Student: The target is a bacterial DnaA N-terminal domain-containing protein: MNSEELWQAVLAQLQLSLSPASFTTWFKNTKISSLEKNTAIISVPNSFVKEWLEQKYTKTILKILHSLNEDIKEIRYEIKSVKKEEKSRETLLF

The starting antibody Fv, numbered sequentially along each chain, is: VH: EVQLQQSGTVLARPGASVKMSCEASGYNLYAYNIHWLKKRPGQGLEWIGTILLGFGSTSYNQRFKGKAKLTAVTSTSTAYMELSSLTNEDSAVYYCTRLRVYLGDEGDPDYWGQGTTLTVSS VL: DIQMTQTTSSLSASLGDRVTISCRASQDISDYLTWYQQKPDGTVKLLIYYADNLESGVPSRFSGSGSGTDYSLTISNLEQEDVANYFCQQLLERPLTFGGGTKLEIK

Tutor: All structures and binding effects here are computed, not measured.

Student: What happens with heavy-chain T50→L and G104→S together?

Tutor: The pair is expected to reduce affinity. In CDR-H2, position 50 still lies against target L16, while the new serine in CDR-H3 only grazes target K28 and N29. The antibody shifts, and heavy-chain S59 loses its hold on L16. Neither replacement can be blamed individually.

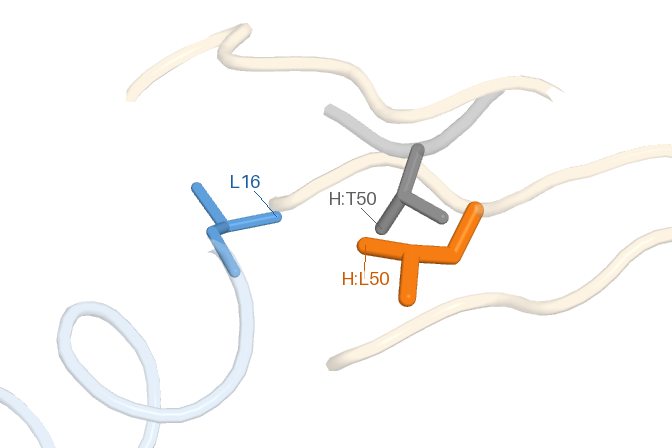
Heavy-chain T50→L beside target L16, with the old side chain gray, the new one orange and target residues blue. Only one of the repeated predictions is pictured each time, with dashes for its possible hydrogen bonds; the description keeps to bonds found in a majority of the models.

Student: And light-chain L92→R, in CDR-L3?

Tutor: It is predicted to be harmless, with no gain, so the starting design remains the template. The leucine's backbone hydrogen-bonds to target S19; arginine loses that bond and merely brushes target P20 and A21. The bond seems dispensable.

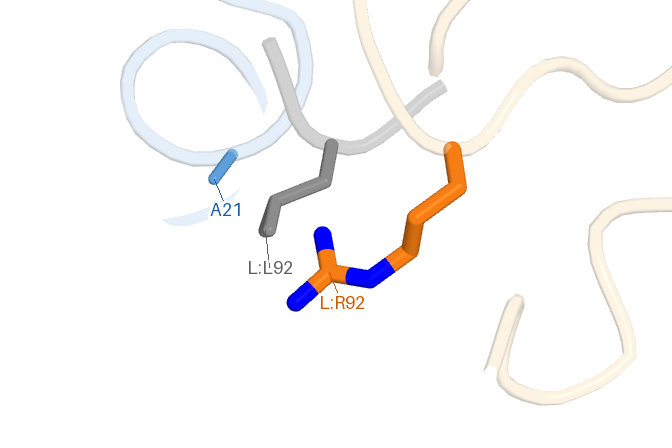
Light-chain L92→R with target A21.

Student: What about heavy-chain Y30→F, in CDR-H1?

Tutor: This candidate comes out level in the prediction and is not kept. Both rings rest against target M1 and L68. These are hydrophobic partners, which suggests that the ring matters more than the hydroxyl.

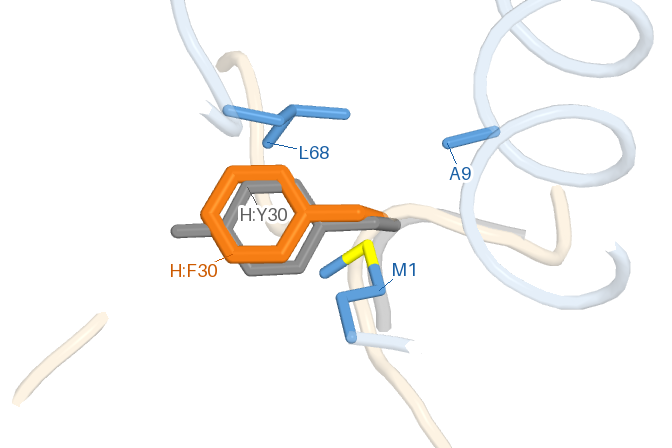
Heavy-chain Y30→F with target M1, A9 and L68.

Student: How does heavy-chain L52→M fare, in CDR-H2?

Tutor: It is expected to reduce affinity sharply. Leucine sits against A12 and Q13 on a target helix. With the longer, more flexible methionine, no reliable binding arrangement emerges, so there are no new contacts to explain the loss.

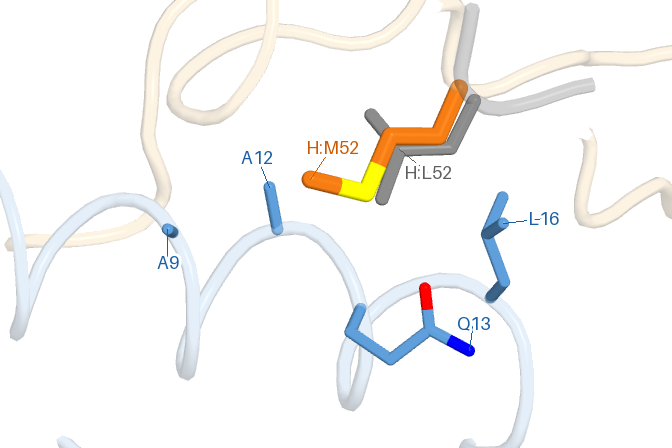
Heavy-chain L52→M with target A9, A12, Q13 and L16.

Student: Further along that loop, what of heavy-chain S59→Q?

Tutor: Predicted affinity is essentially unchanged, and the template stays. Serine both touches target L16 and hydrogen-bonds to its backbone. Glutamine keeps only the touch, which appears to be enough.

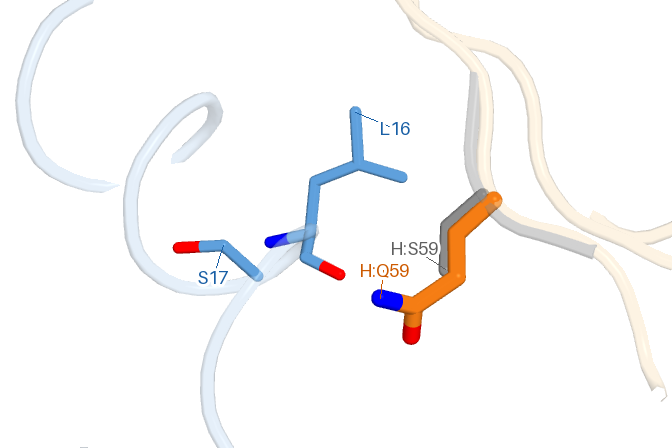
Heavy-chain S59→Q with target L16 and S17.

Student: Suppose heavy-chain I51→F is combined with light-chain L91→I?

Tutor: That candidate comes out behind in the prediction. Heavy-chain position 51 gives up a marginal contact with target L16. Light-chain position 91 keeps target P20 and reaches target F94, but loses its backbone hydrogen bond to target A21. Light-chain L96 also leaves P20. Disturbance around that proline may contribute, though the two effects cannot be separated.

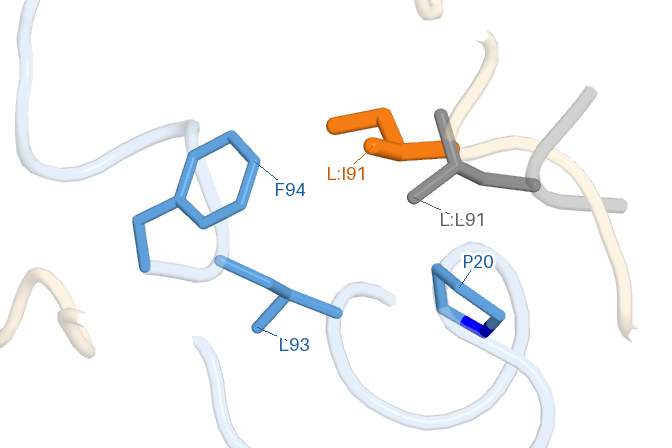
Light-chain L91→I with target P20, L93 and F94.

Student: What does heavy-chain L99→Y do, in CDR-H3?

Tutor: It is predicted to be harmful. Neither residue makes lasting contact with the target, so the bulkier ring probably acts through its neighbors. Heavy-chain V101 gains target Q15, but heavy-chain F55 loses target Q13, and light-chain R94 loses its hydrogen bond to the target L16 backbone.

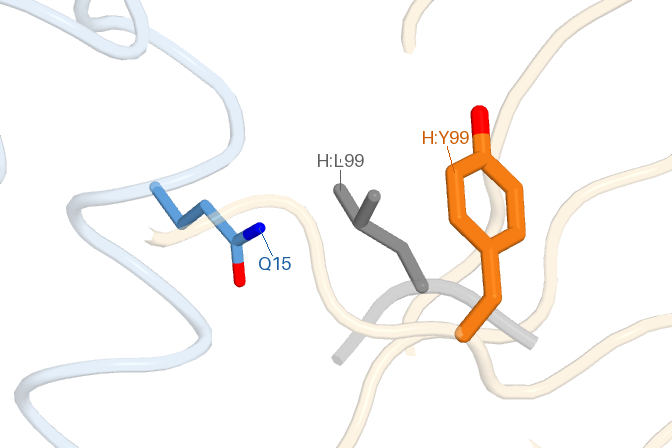
Heavy-chain L99→Y with target Q15.

Student: And heavy-chain Y30→D?

Tutor: Aspartate comes out far behind in the prediction, with no dependable placement on the target. Since phenylalanine is tolerated, the likely problem is putting a short, charged group where a ring covers hydrophobic target M1 and L68.

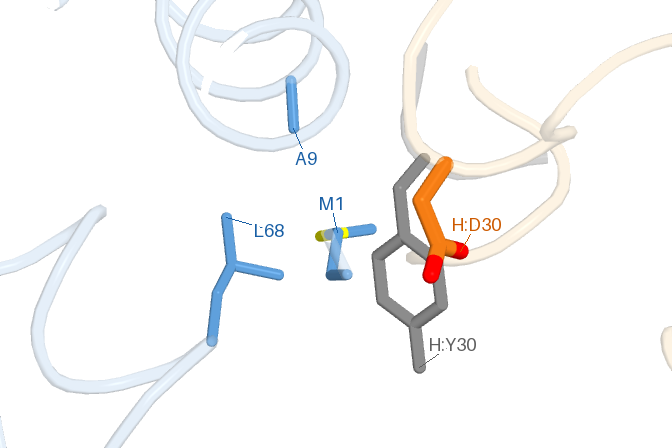
Heavy-chain Y30→D with target M1, A9 and L68.

Student: What about light-chain R94→Y, in CDR-L3?

Tutor: It is expected to enhance affinity greatly, and this candidate becomes the template. Arginine hydrogen-bonds to the backbone of target Q15 and L16. Tyrosine keeps the Q15 bond and also lies along target L18, S19 and P20, the stretch linking two helices. A flat ring with a polar tip plausibly suits both jobs. Heavy-chain Y102 also gains contact with target T24.

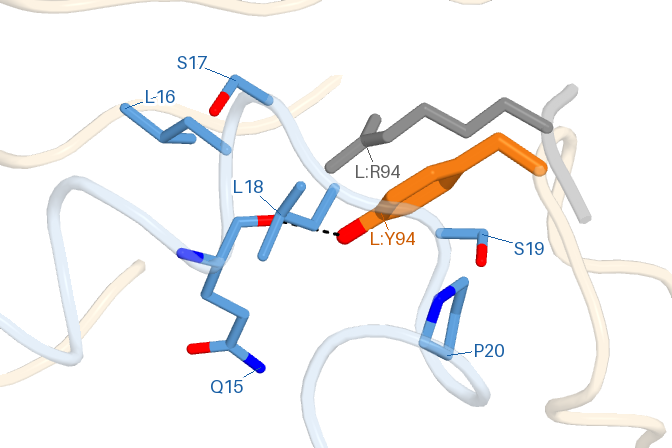
Light-chain R94→Y with target Q15 through P20.

Student: On that template, how does heavy-chain L52→K do?

Tutor: Lysine is predicted to be very harmful. Leucine here touches target A12, Q13 and L16, whereas the lysine candidate finds no trustworthy fit. A long, charged side chain may be hard to accommodate against this uncharged patch.

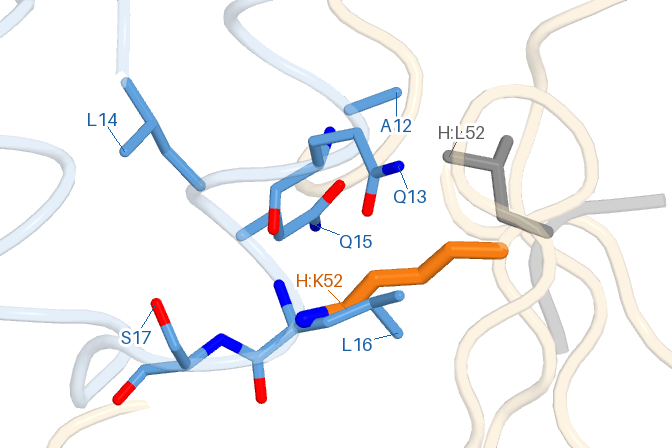
Heavy-chain L52→K, laid onto the earlier design's pose, with target A12 through S17.

Student: What happens with heavy-chain A31→N plus light-chain Y32→F?

Tutor: Together they are expected to reduce affinity severely. In CDR-L1, phenylalanine keeps the tyrosine's contacts with target A21 and T24. In CDR-H1, asparagine gives up the alanine's contact with target Q8 and only skims target A9 and A12. Nearby, heavy-chain Y30 loses target L68, and heavy-chain N33 loses target Q15 and L16. Despite new contacts elsewhere, this hints at trouble in CDR-H1, but neither replacement is isolated.

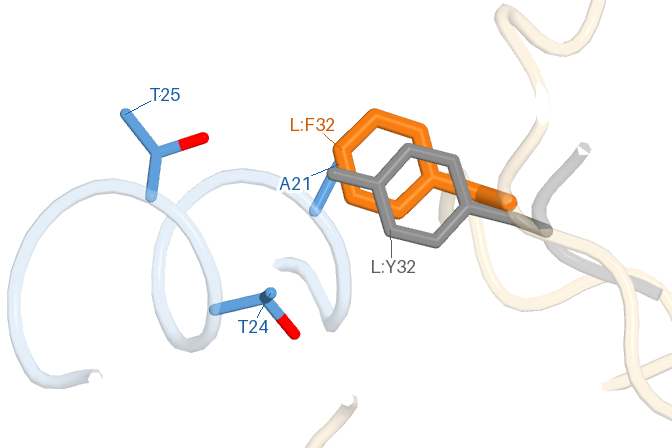
Light-chain Y32→F with target A21, T24 and T25.

Student: And heavy-chain N28→R together with L52→M?

Tutor: This pair comes out behind in the prediction. In CDR-H1, arginine loses the asparagine's faint contacts with target M1 and E5. Methionine keeps target A12 and Q13 but trades L16 for A9. The antibody moves, pulling heavy-chain Y30, A31 and F55 off target L68, Q8 and Q13, respectively. Methionine's earlier result makes it a suspect, though arginine may contribute.

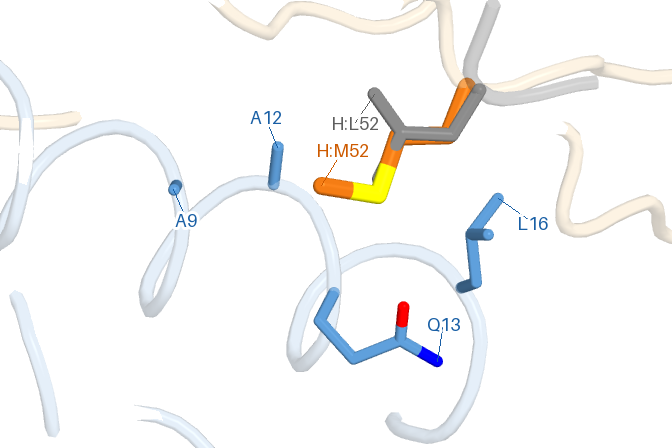
Heavy-chain L52→M with target A9, A12, Q13 and L16.

Student: What does light-chain Y94→V do?

Tutor: Valine is predicted to be harmful. It still touches target P20, but loses L18, S19 and the hydrogen bond to Q15. Hydrophobicity alone seems insufficient without tyrosine's reach and hydroxyl.

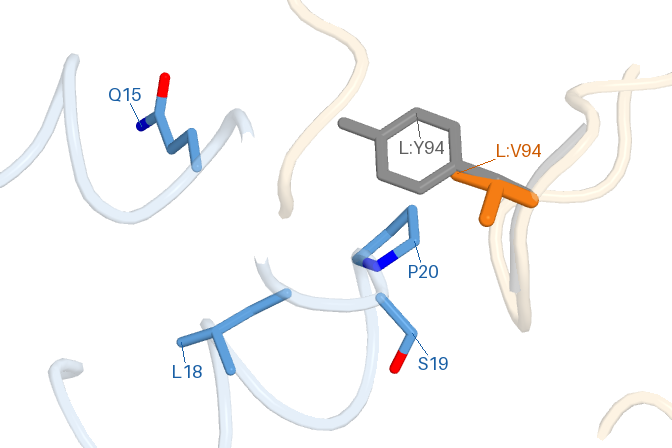
Light-chain Y94→V with target Q15, L18, S19 and P20.

Student: How about heavy-chain T58→V, in CDR-H2?

Tutor: It is predicted to be harmless but no improvement, so it is not kept. Threonine scarcely reaches target L16, and the similarly shaped valine makes no lasting contact, so little seems to be at stake.

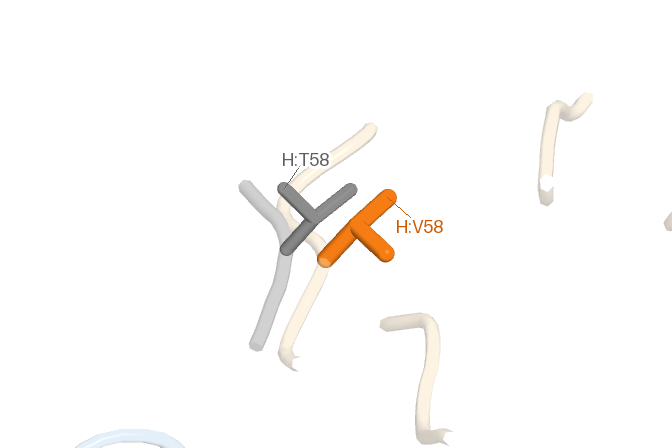
Heavy-chain T58→V, with no target residue close enough to draw.

Student: What of heavy-chain N28→K with Y102→H?

Tutor: The combination is expected to reduce affinity. Lysine loses the slight contacts with target M1 and E5, and in CDR-H3 the smaller, more polar histidine loses the tyrosine's contact with target T24. Either loss could matter.

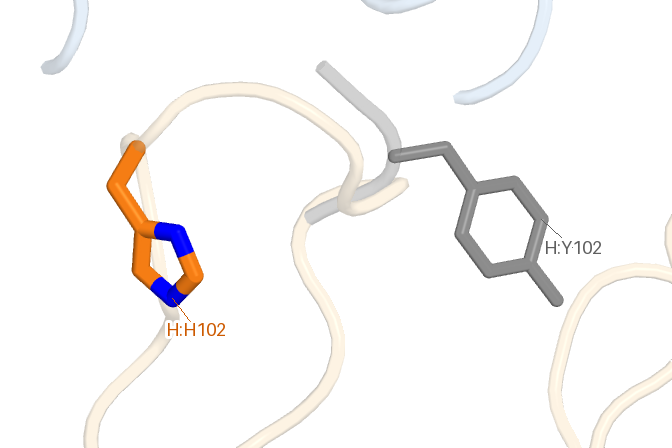
Heavy-chain Y102→H, with the old binder laid onto the new pose and no target residue close enough to draw.

Student: And heavy-chain A31→T?

Tutor: Threonine is predicted to be helpful and joins the template. Alanine touches only target Q8. Threonine lies against both Q8 and E5, and its backbone hydrogen-bonds to Q8, while heavy-chain N28 gains a hydrogen bond to E5. A compact, branched side chain seems to seat the loop better on this polar part of the helix.

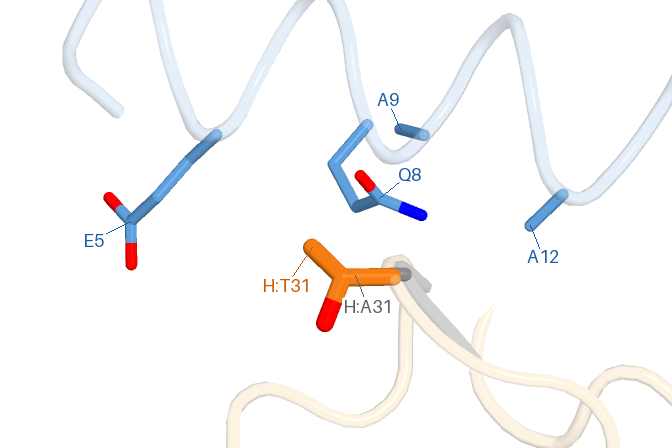
Heavy-chain A31→T with target E5, Q8, A9 and A12.

Student: What happens with heavy-chain L52→N and light-chain Y32→E?

Tutor: The pair comes out ahead in the prediction, and both are kept. Asparagine only grazes target A12 and Q13 and leaves L16, while glutamate keeps the tyrosine's contact with target A21. The gains appear nearby: heavy-chain N33 settles against target A12, and heavy-chain F55 against target A9 and I64. A compact residue at 52 may let its neighbors approach, but neither replacement can take the credit alone.

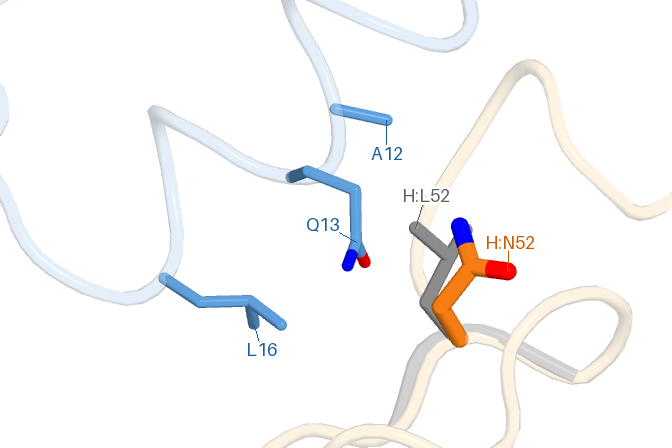
Heavy-chain L52→N with target A12, Q13 and L16.

Student: Which design is best overall?

Tutor: That last candidate, which comes out far ahead of the start in the prediction. It carries heavy-chain A31→T and L52→N with light-chain Y32→E and R94→Y, and its modelled interface is confident.

Its sequence is: VH: EVQLQQSGTVLARPGASVKMSCEASGYNLYTYNIHWLKKRPGQGLEWIGTINLGFGSTSYNQRFKGKAKLTAVTSTSTAYMELSSLTNEDSAVYYCTRLRVYLGDEGDPDYWGQGTTLTVSS VL: DIQMTQTTSSLSASLGDRVTISCRASQDISDELTWYQQKPDGTVKLLIYYADNLESGVPSRFSGSGSGTDYSLTISNLEQEDVANYFCQQLLEYPLTFGGGTKLEIK

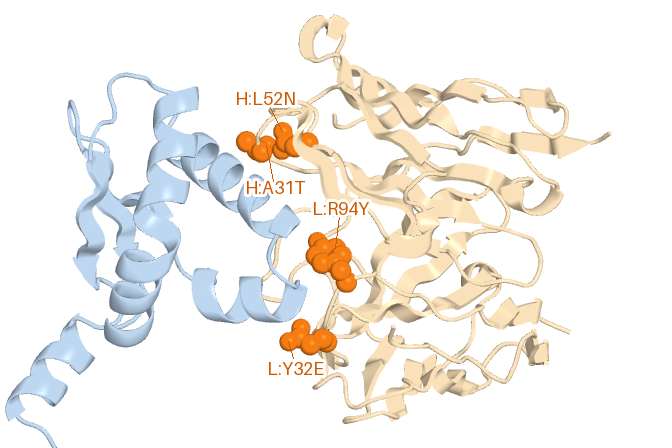
The final complex, with the target pale blue, the binder pale orange and side chains that differ from the start as orange spheres.

Student: So what does this target want from a binder?

Tutor: The predictions favor a tyrosine at light-chain 94, bonding to the target Q15 backbone and covering S19 and P20, with light-chain L91 also against P20. They favor an aromatic ring at heavy-chain 30, over target M1 and L68, and threonine at heavy-chain 31, against target E5 and Q8. Heavy-chain F55 covers target A9, Q13, I64 and L68, while heavy-chain N33 and S57 hydrogen-bond to target A12 and Q13, although none of those three binder positions is varied. Heavy-chain 52 appears to need something compact: leucine, or asparagine when paired with light-chain E32.

Heavy-chain 58 and 59 and light-chain 92 tolerate the replacements tried. The predictions argue against long methionine or lysine at heavy-chain 52, aspartate at heavy-chain 30, a bulky tyrosine at heavy-chain 99, and shrinking light-chain 94 to valine.